The surface this binder covers is built mainly from strands, where acidic side chains sit among valines and small polar residues, with loops and short stretches of helix at the margins. It belongs to the nucleoid-associated protein HY844_02720 from Candidatus Berkelbacteria, and the binder is a nanobody. All the structures and outcomes we will follow are model predictions, untested by experiment.

The target sequence: MAVPNFGQMKELYALQKKAKQLQKELKDMEIEAVSTGGEVTVVVSGEMKMVSVDINPEYLNTENKTKLENAIKDAVGQAMGRAQTESATRMQPLLKDMNLPGM

The starting nanobody: EVQLVESGGGLVQPGGSLRLSCAASGFSLSSYMQSWVRQAPGKGLEWIGRILYNGYTLYNPSLKSLVTISRDNSKNTLYLQMNSLRAEDTATYYCAREKPGGGGSDYYEIVGDYWGQGTTVTVSS

This is the structural model for those sequences.
């Protein structure tokens, strides 16, 4: 098992610090998505945790049950996709910083 | 008839605070989402934030620490509290009722179907 040299330890420490900062940024991020028909708005964090579910009251009745169920799936799907994209986009600078010191 | 009327603007010192009001008539605020938007002299529209049907608020990240949106449904009035004001916050401030299902695309898009006339805030010594 190879023992990390001093330069590798500094890189790992710097990476850990930046990763912790990234996680904080994602946790505090708010991503809004609205169902295609405007029935449901959801807000998720950058860590893909549900923050809010908001229903247009016009649809809050039994005859719209299926429409609301589909709208929730639509809005959540959109929000989760955006959160995944944002997380990936934020990760790229971290990976570049990691690679620079080693040339 | 749907109307939105902003008030509470005026001259304020840097570092000061101001609360703007938006009185709504012809509809219930609780049946819609609303936005605050501002326009500095010579600049384009800048979205400040949105309040959802359930009262959850979302803010422009660059302004989030300076502003708070609230709504009093019993008075049918929307509020914008602004703190620690700077010269760059000088602008005309508008409230808008958001169009339900406005294309279903971009939540950053300002899609108000009814807008107020605006109230002017000047931050100067």
């Amino acid at each position: 098992m190879a023992v990390p040299n001093f330069g590798q330890m500094k890189e790992l420490y710097a990476l850990q610090k930046k990763a912790k900062q990234l996680q904080k940024e994602l946790k505090d991020m708010e991503i809004e998505a609205v169902s295609t028909g405007g029935e449901v708005t959801v807000v998720v964090s950058g860590e893909m945790k549900m923050v809010s579910v908001d229903i247009n009251p016009e649809y809050l009745n039994t005859e719209n049950k299926t429409k609301l169920e589909n709208a929730i799936k639509d809005a959540v799907g959109q929000a989760m996709g955006r959160a995944q994209t944002e997380s990936a986009t934020r990760m790229q600078p971290l990976l570049k910083d990691m690679n620079l010191p080693g040339m | 008839e749907v109307q939105l009327v902003e008030s509470g603007g005026g001259l304020v010192q840097p570092g000061g605070s101001l609360r703007l009001s938006c009185a709504a008539s012809g509809f219930s605020l609780s049946s819609y989402m609303q936005s605050w938007v501002r326009q500095a002299p010579g600049k384009g529209l800048e979205w400040i934030g949105r309040i959802l049907y359930n009262g959850y608020t979302l803010y422009n990240p660059s302004l989030k620490s300076l502003v708070t949106i609230s709504r009093d449904n019993s008075k049918n009035t929307l509020y914008l509290q602004m703190n620690s004001l700077r010269a760059e916050d000088t602008a005309t401030y508008y409230c808008a009722r958001e169009k339900p299902g406005g294309g279903g695309s971009d939540y950053y898009e300002i899609v108000g179907d009814y807008w107020g006339q605006g109230t002017t805030v000047t931050v100067s010594s």

Numbering runs sequentially along each chain, without any antibody scheme. At the start, the binder's CDR2 lay across the strands. Its R50 paired with target E32, L52 and L58 rested on the strand side chains, and Y53, N54 and Y56 supplied hydrogen bonds. Framework K64 paired with target E30, while CDR3 reached target E32 and R82.

## Trial 1: S30L

We begin in CDR1, where S30 only grazed target P57. When S30L was introduced into the starting design, predicted binding held steady. Leucine grazed the same proline, and although a backbone hydrogen bond appeared between binder G104 and target V34, the start remained the running best.

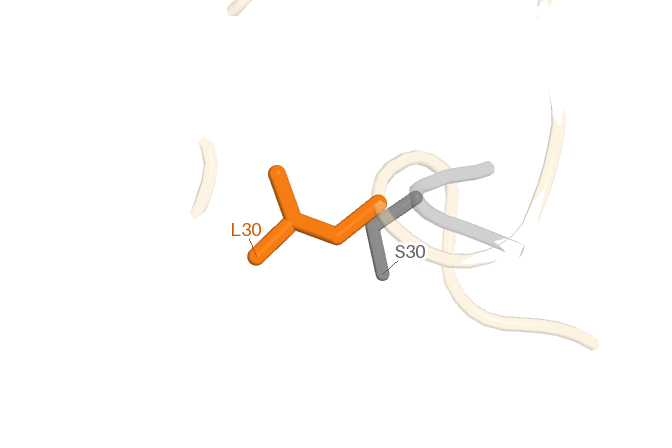
S30L, with the old side chain gray and the new one orange; target residues, blue in these close-ups, are too distant to appear here. Dashes in these pictures mark polar contacts in a single prediction; only those that persist from model to model count as bonds in the text.

## Trial 2: G104R

In CDR3, G104 had no settled contact with the target. The G104R variant's affinity was estimated to be higher than that of the running best. Arginine formed a salt bridge with target E32, suggesting that a long, positive side chain could exploit this acidic patch. The change was carried forward.

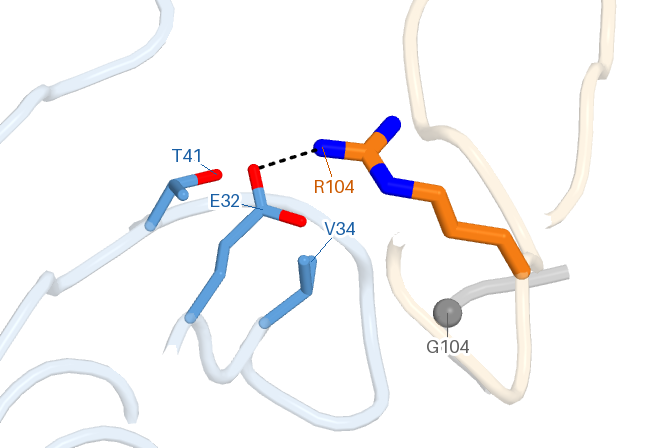
G104R with target E32, V34 and T41.

## Trial 3: Y53F

Binder Y53 lay against target D54, N56 and P57, hydrogen bonding to N56 and, through its backbone, to D54. For the Y53F variant, computed affinity relative to the running best stayed level. Phenylalanine kept everything but the bond to N56, so the hydroxyl probably added little. Tyrosine stayed.

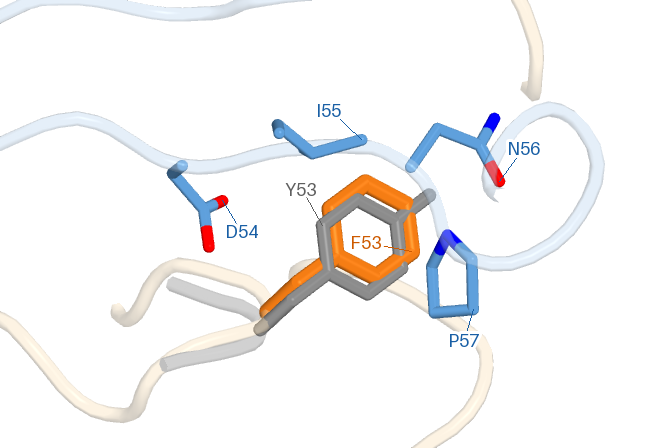
Y53F with target D54, I55, N56 and P57.

## Trial 4: G101D

Back in CDR3, G101 brushed the target loop at G37 and G38. With G101D in the running best, modelled binding was about the same. Aspartate brushed only G37 and apparently found no partner for its charge, and it was not kept.

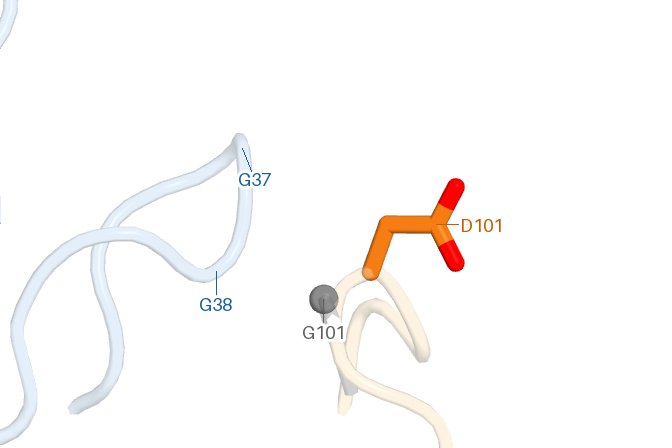
G101D beside target G37 and G38.

## Trial 5: Y56W

Binder Y56 hydrogen bonded to target E30 and nestled against E30, V43, V51 and S52. The Y56W variant's affinity was estimated to be lower than that of the running best. Tryptophan lost the hydrogen bond and the V43 contact, and binder K64 lost its salt bridge to E30. The larger ring may have fitted poorly beside that glutamate.

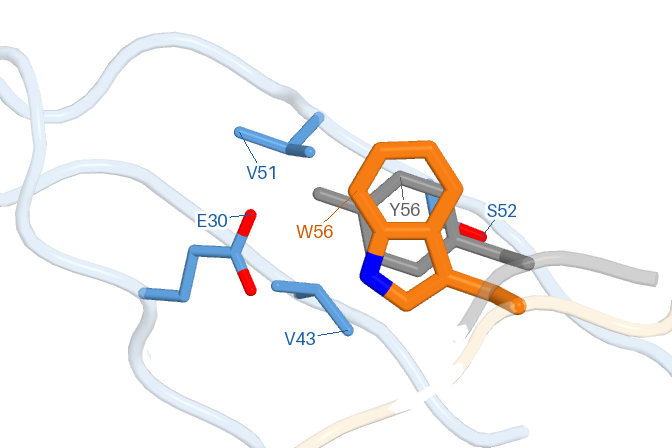
Y56W with target E30, V43, V51 and S52.

## Trial 6: R104Y

Now consider binder R104 again, paired with target E32. For the R104Y variant, predicted affinity fell relative to the running best. Tyrosine leaned on target V34 instead, which seems to have been a poor exchange for the charge pair. Arginine stayed.

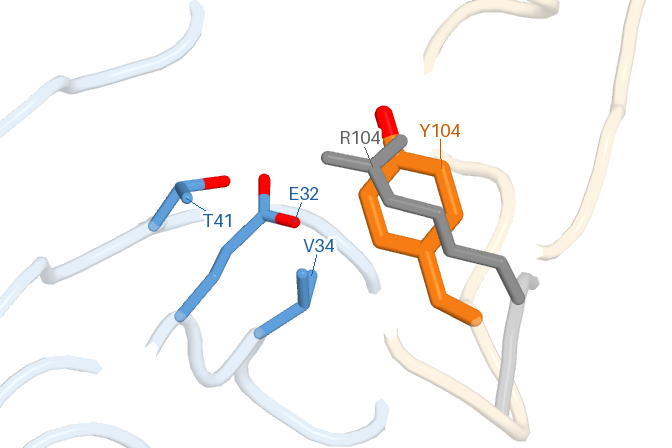
R104Y with target E32, V34 and T41.

## Trial 7: L52R

In CDR2, L52 rested against target T41 and D54. When L52R was introduced, predicted binding declined sharply. The variant could not be placed reliably on the target, so we have no new contacts to interpret. Perhaps arginine was too long for this spot, despite the nearby acids.

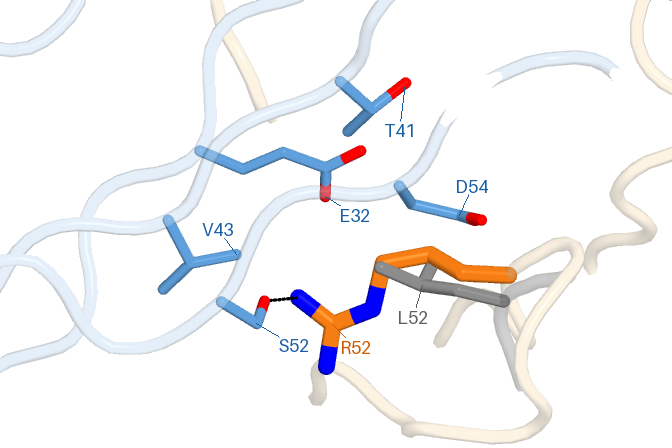
L52R with target E32, T41, V43, S52 and D54.

## Trial 8: G101N

Binder G101 still skimmed target G37 and G38. The G101N variant's estimated affinity was close to that of the running best. Asparagine made only glancing contact with target V34 and G38, with no sign of a hydrogen bond across the interface, and glycine remained.

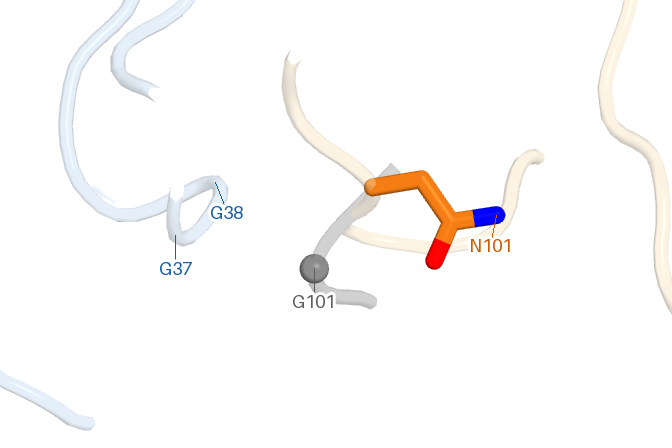
G101N beside target G37 and G38.

## Trial 9: L58G

Binder L58 lay across target E30, E32 and V43. For the L58G variant, computed affinity fell far below that of the running best. No dependable bound structure emerged. Removing the side chain plausibly left a gap over the strands, and glycine may also have loosened the binder's backbone.

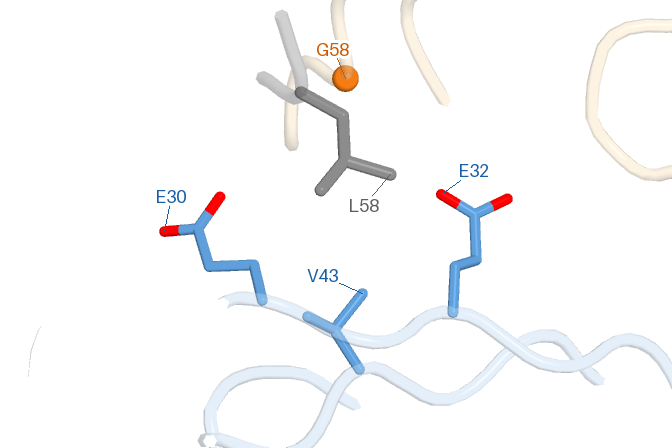
L58G with target E30, E32 and V43.

## Trial 10: G101V

We return to binder G101 and its faint contact with target G37 and G38. When G101V was introduced, predicted binding improved, giving a new running best. Valine itself only brushed target V34, S35, T36 and G38. Elsewhere, though, binder M33 settled against target T41, and binder K99 formed a salt bridge with target E58. Valine branches close to the backbone and restricts it, so it may have shaped CDR3 in a way that aspartate and asparagine did not.

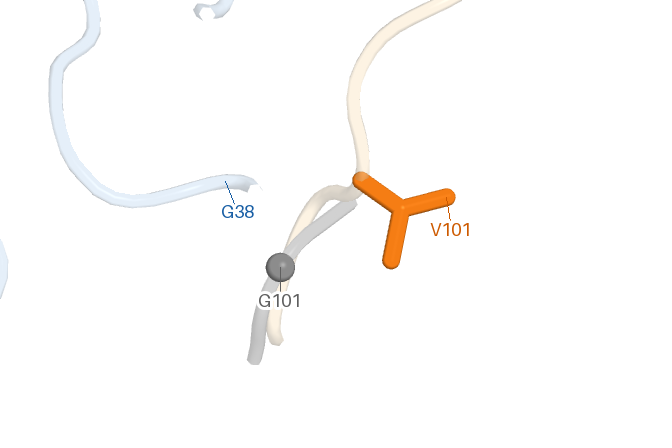
G101V beside target G38.

## Trial 11: S105I

By this point, binder S105 was only lightly in contact with target R82. The S105I variant's affinity was estimated to be similar to that of the running best. Isoleucine met R82 just as lightly, apparently finding little surface to cover, and was not adopted.

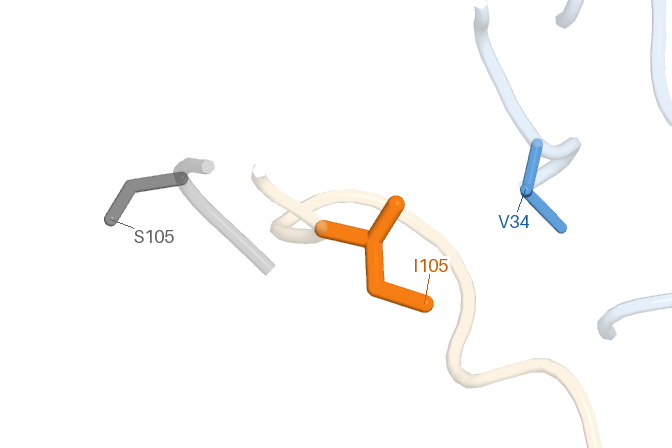
S105I near target V34.

## Trial 12: Y56H

Recall that binder Y56 hydrogen bonded to target E30 while covering E30, V43, V51 and S52. For the Y56H variant, expected affinity stayed level, and tyrosine was retained. Histidine kept the hydrogen bond but packed only against S52, and the bridge from binder K64 to E30 disappeared. Since tryptophan had lost that bridge too, the hydrogen bond may be what separated the two outcomes.

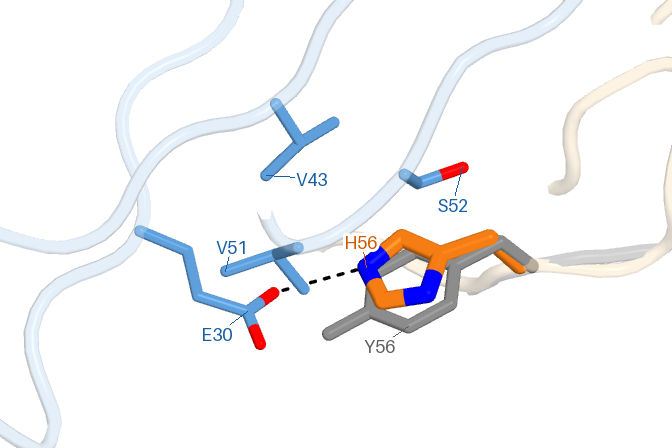
Y56H with target E30, V43, V51 and S52.

## Trial 13: G103N

Another CDR3 glycine, G103, just reached target V34. When G103N was introduced, modelled binding held steady. Asparagine grazed target T36 instead, seemingly trading one marginal contact for another, and the running best was unchanged.

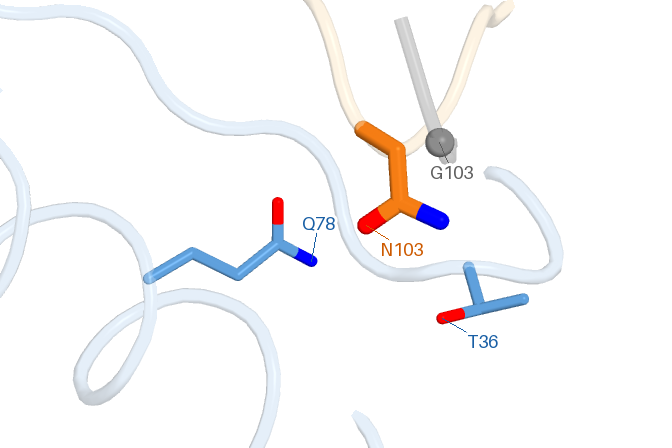
G103N with target T36 and Q78.

## Trial 14: L58N

Binder L58 still spanned target E30, E32 and V43. The L58N variant's affinity was estimated to be below that of the running best. Asparagine hydrogen bonded to E32 but gave up the packing, and binder K64 parted from E30. Taken with the glycine result, this suggests that nonpolar bulk mattered more here than an added polar bond.

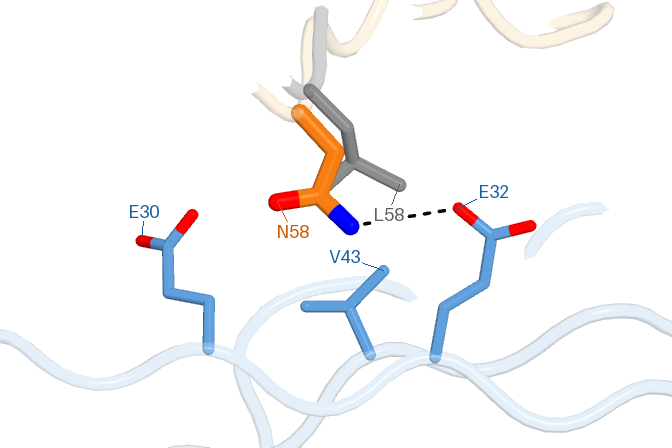
L58N with target E30, E32 and V43.

## Trial 15: R50T

At the start of CDR2, R50 formed a salt bridge with target E32. For the R50T variant, predicted affinity fell steeply, and its position on the target was uncertain. Threonine has neither the reach nor the charge to replace that bridge, and binder R104 apparently could not compensate.

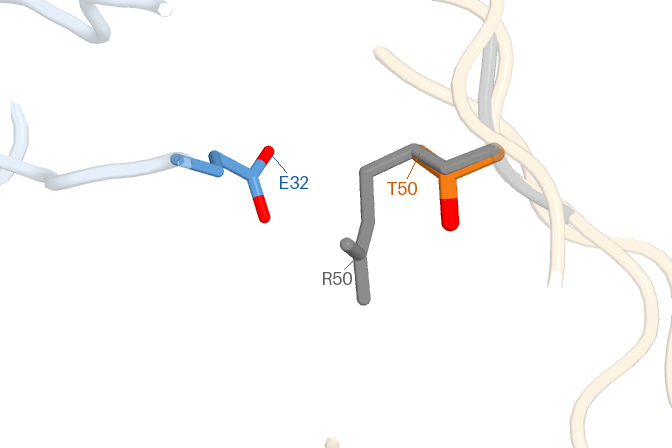
R50T with target E32.

## Trial 16: L52H

In the running best, binder L52 now leaned on target D54 alone. When L52H was introduced, predicted binding improved, and the change was kept. Histidine packed against both D54 and target E32 and hydrogen bonded to E32, although binder L58 lost touch with target V43. A compact polar ring may satisfy these acids where the longer arginine could not fit.

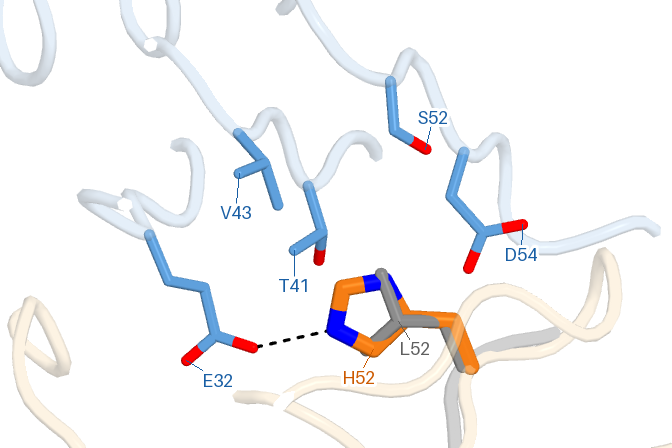
L52H with target E32, T41, V43, S52 and D54.

## Trial 17: V101I

Binder V101 now grazed target V34 and S35. The V101I variant's affinity was estimated to be close to that of the running best, so valine stayed. Isoleucine grazed only V34. Both residues branch near the backbone, which fits the idea that this position acted through loop shape.

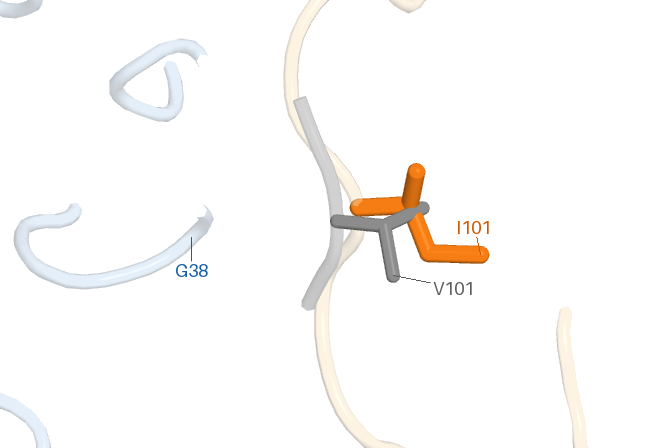
V101I beside target G38.

## What the predictions favor

The best design in this series carried G101V, G104R and L52H, and its predicted binding was far better than that of the start.

Its sequence: EVQLVESGGGLVQPGGSLRLSCAASGFSLSSYMQSWVRQAPGKGLEWIGRIHYNGYTLYNPSLKSLVTISRDNSKNTLYLQMNSLRAEDTATYYCAREKPVGGRSDYYEIVGDYWGQGTTVTVSS

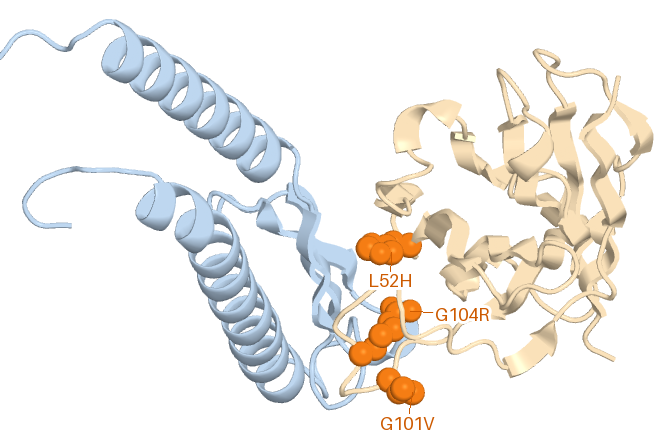
The final complex, with the target pale blue, the binder pale orange and the side chains that differ from the start as orange spheres.

In this confidently modelled complex, binder M33 rested on target T41 and binder P100 on target V34, while the backbones of binder G102 and S105 bonded to target T36 and R82, respectively. The salt bridges seen earlier from binder R104 and K99 were not among the final contacts, so explanations resting on them deserve caution.

So what does this target want? The predictions favor an interface carried by the binder's CDR2. That means arginine at 50 and histidine at 52 to engage target E32, and leucine at 58 to cover target E30 and E32. Position 56 favors a ring that can hydrogen bond to E30, while 53 accepts tyrosine or phenylalanine. Binder N54 bonded to target S52, V53 and D54, though it was never varied.

In CDR3, the predictions favor a branched, nonpolar residue at 101 and arginine at 104, and were indifferent to the changes tried at 103 and 105, as at 30 in CDR1. They argue against shortening and neutralizing 50, against tryptophan at 56, and against tiny or polar residues at 58. And acidic as this surface is, they favor positive charge only in particular places: arginine suits binder positions 50 and 104, but is best avoided at 52.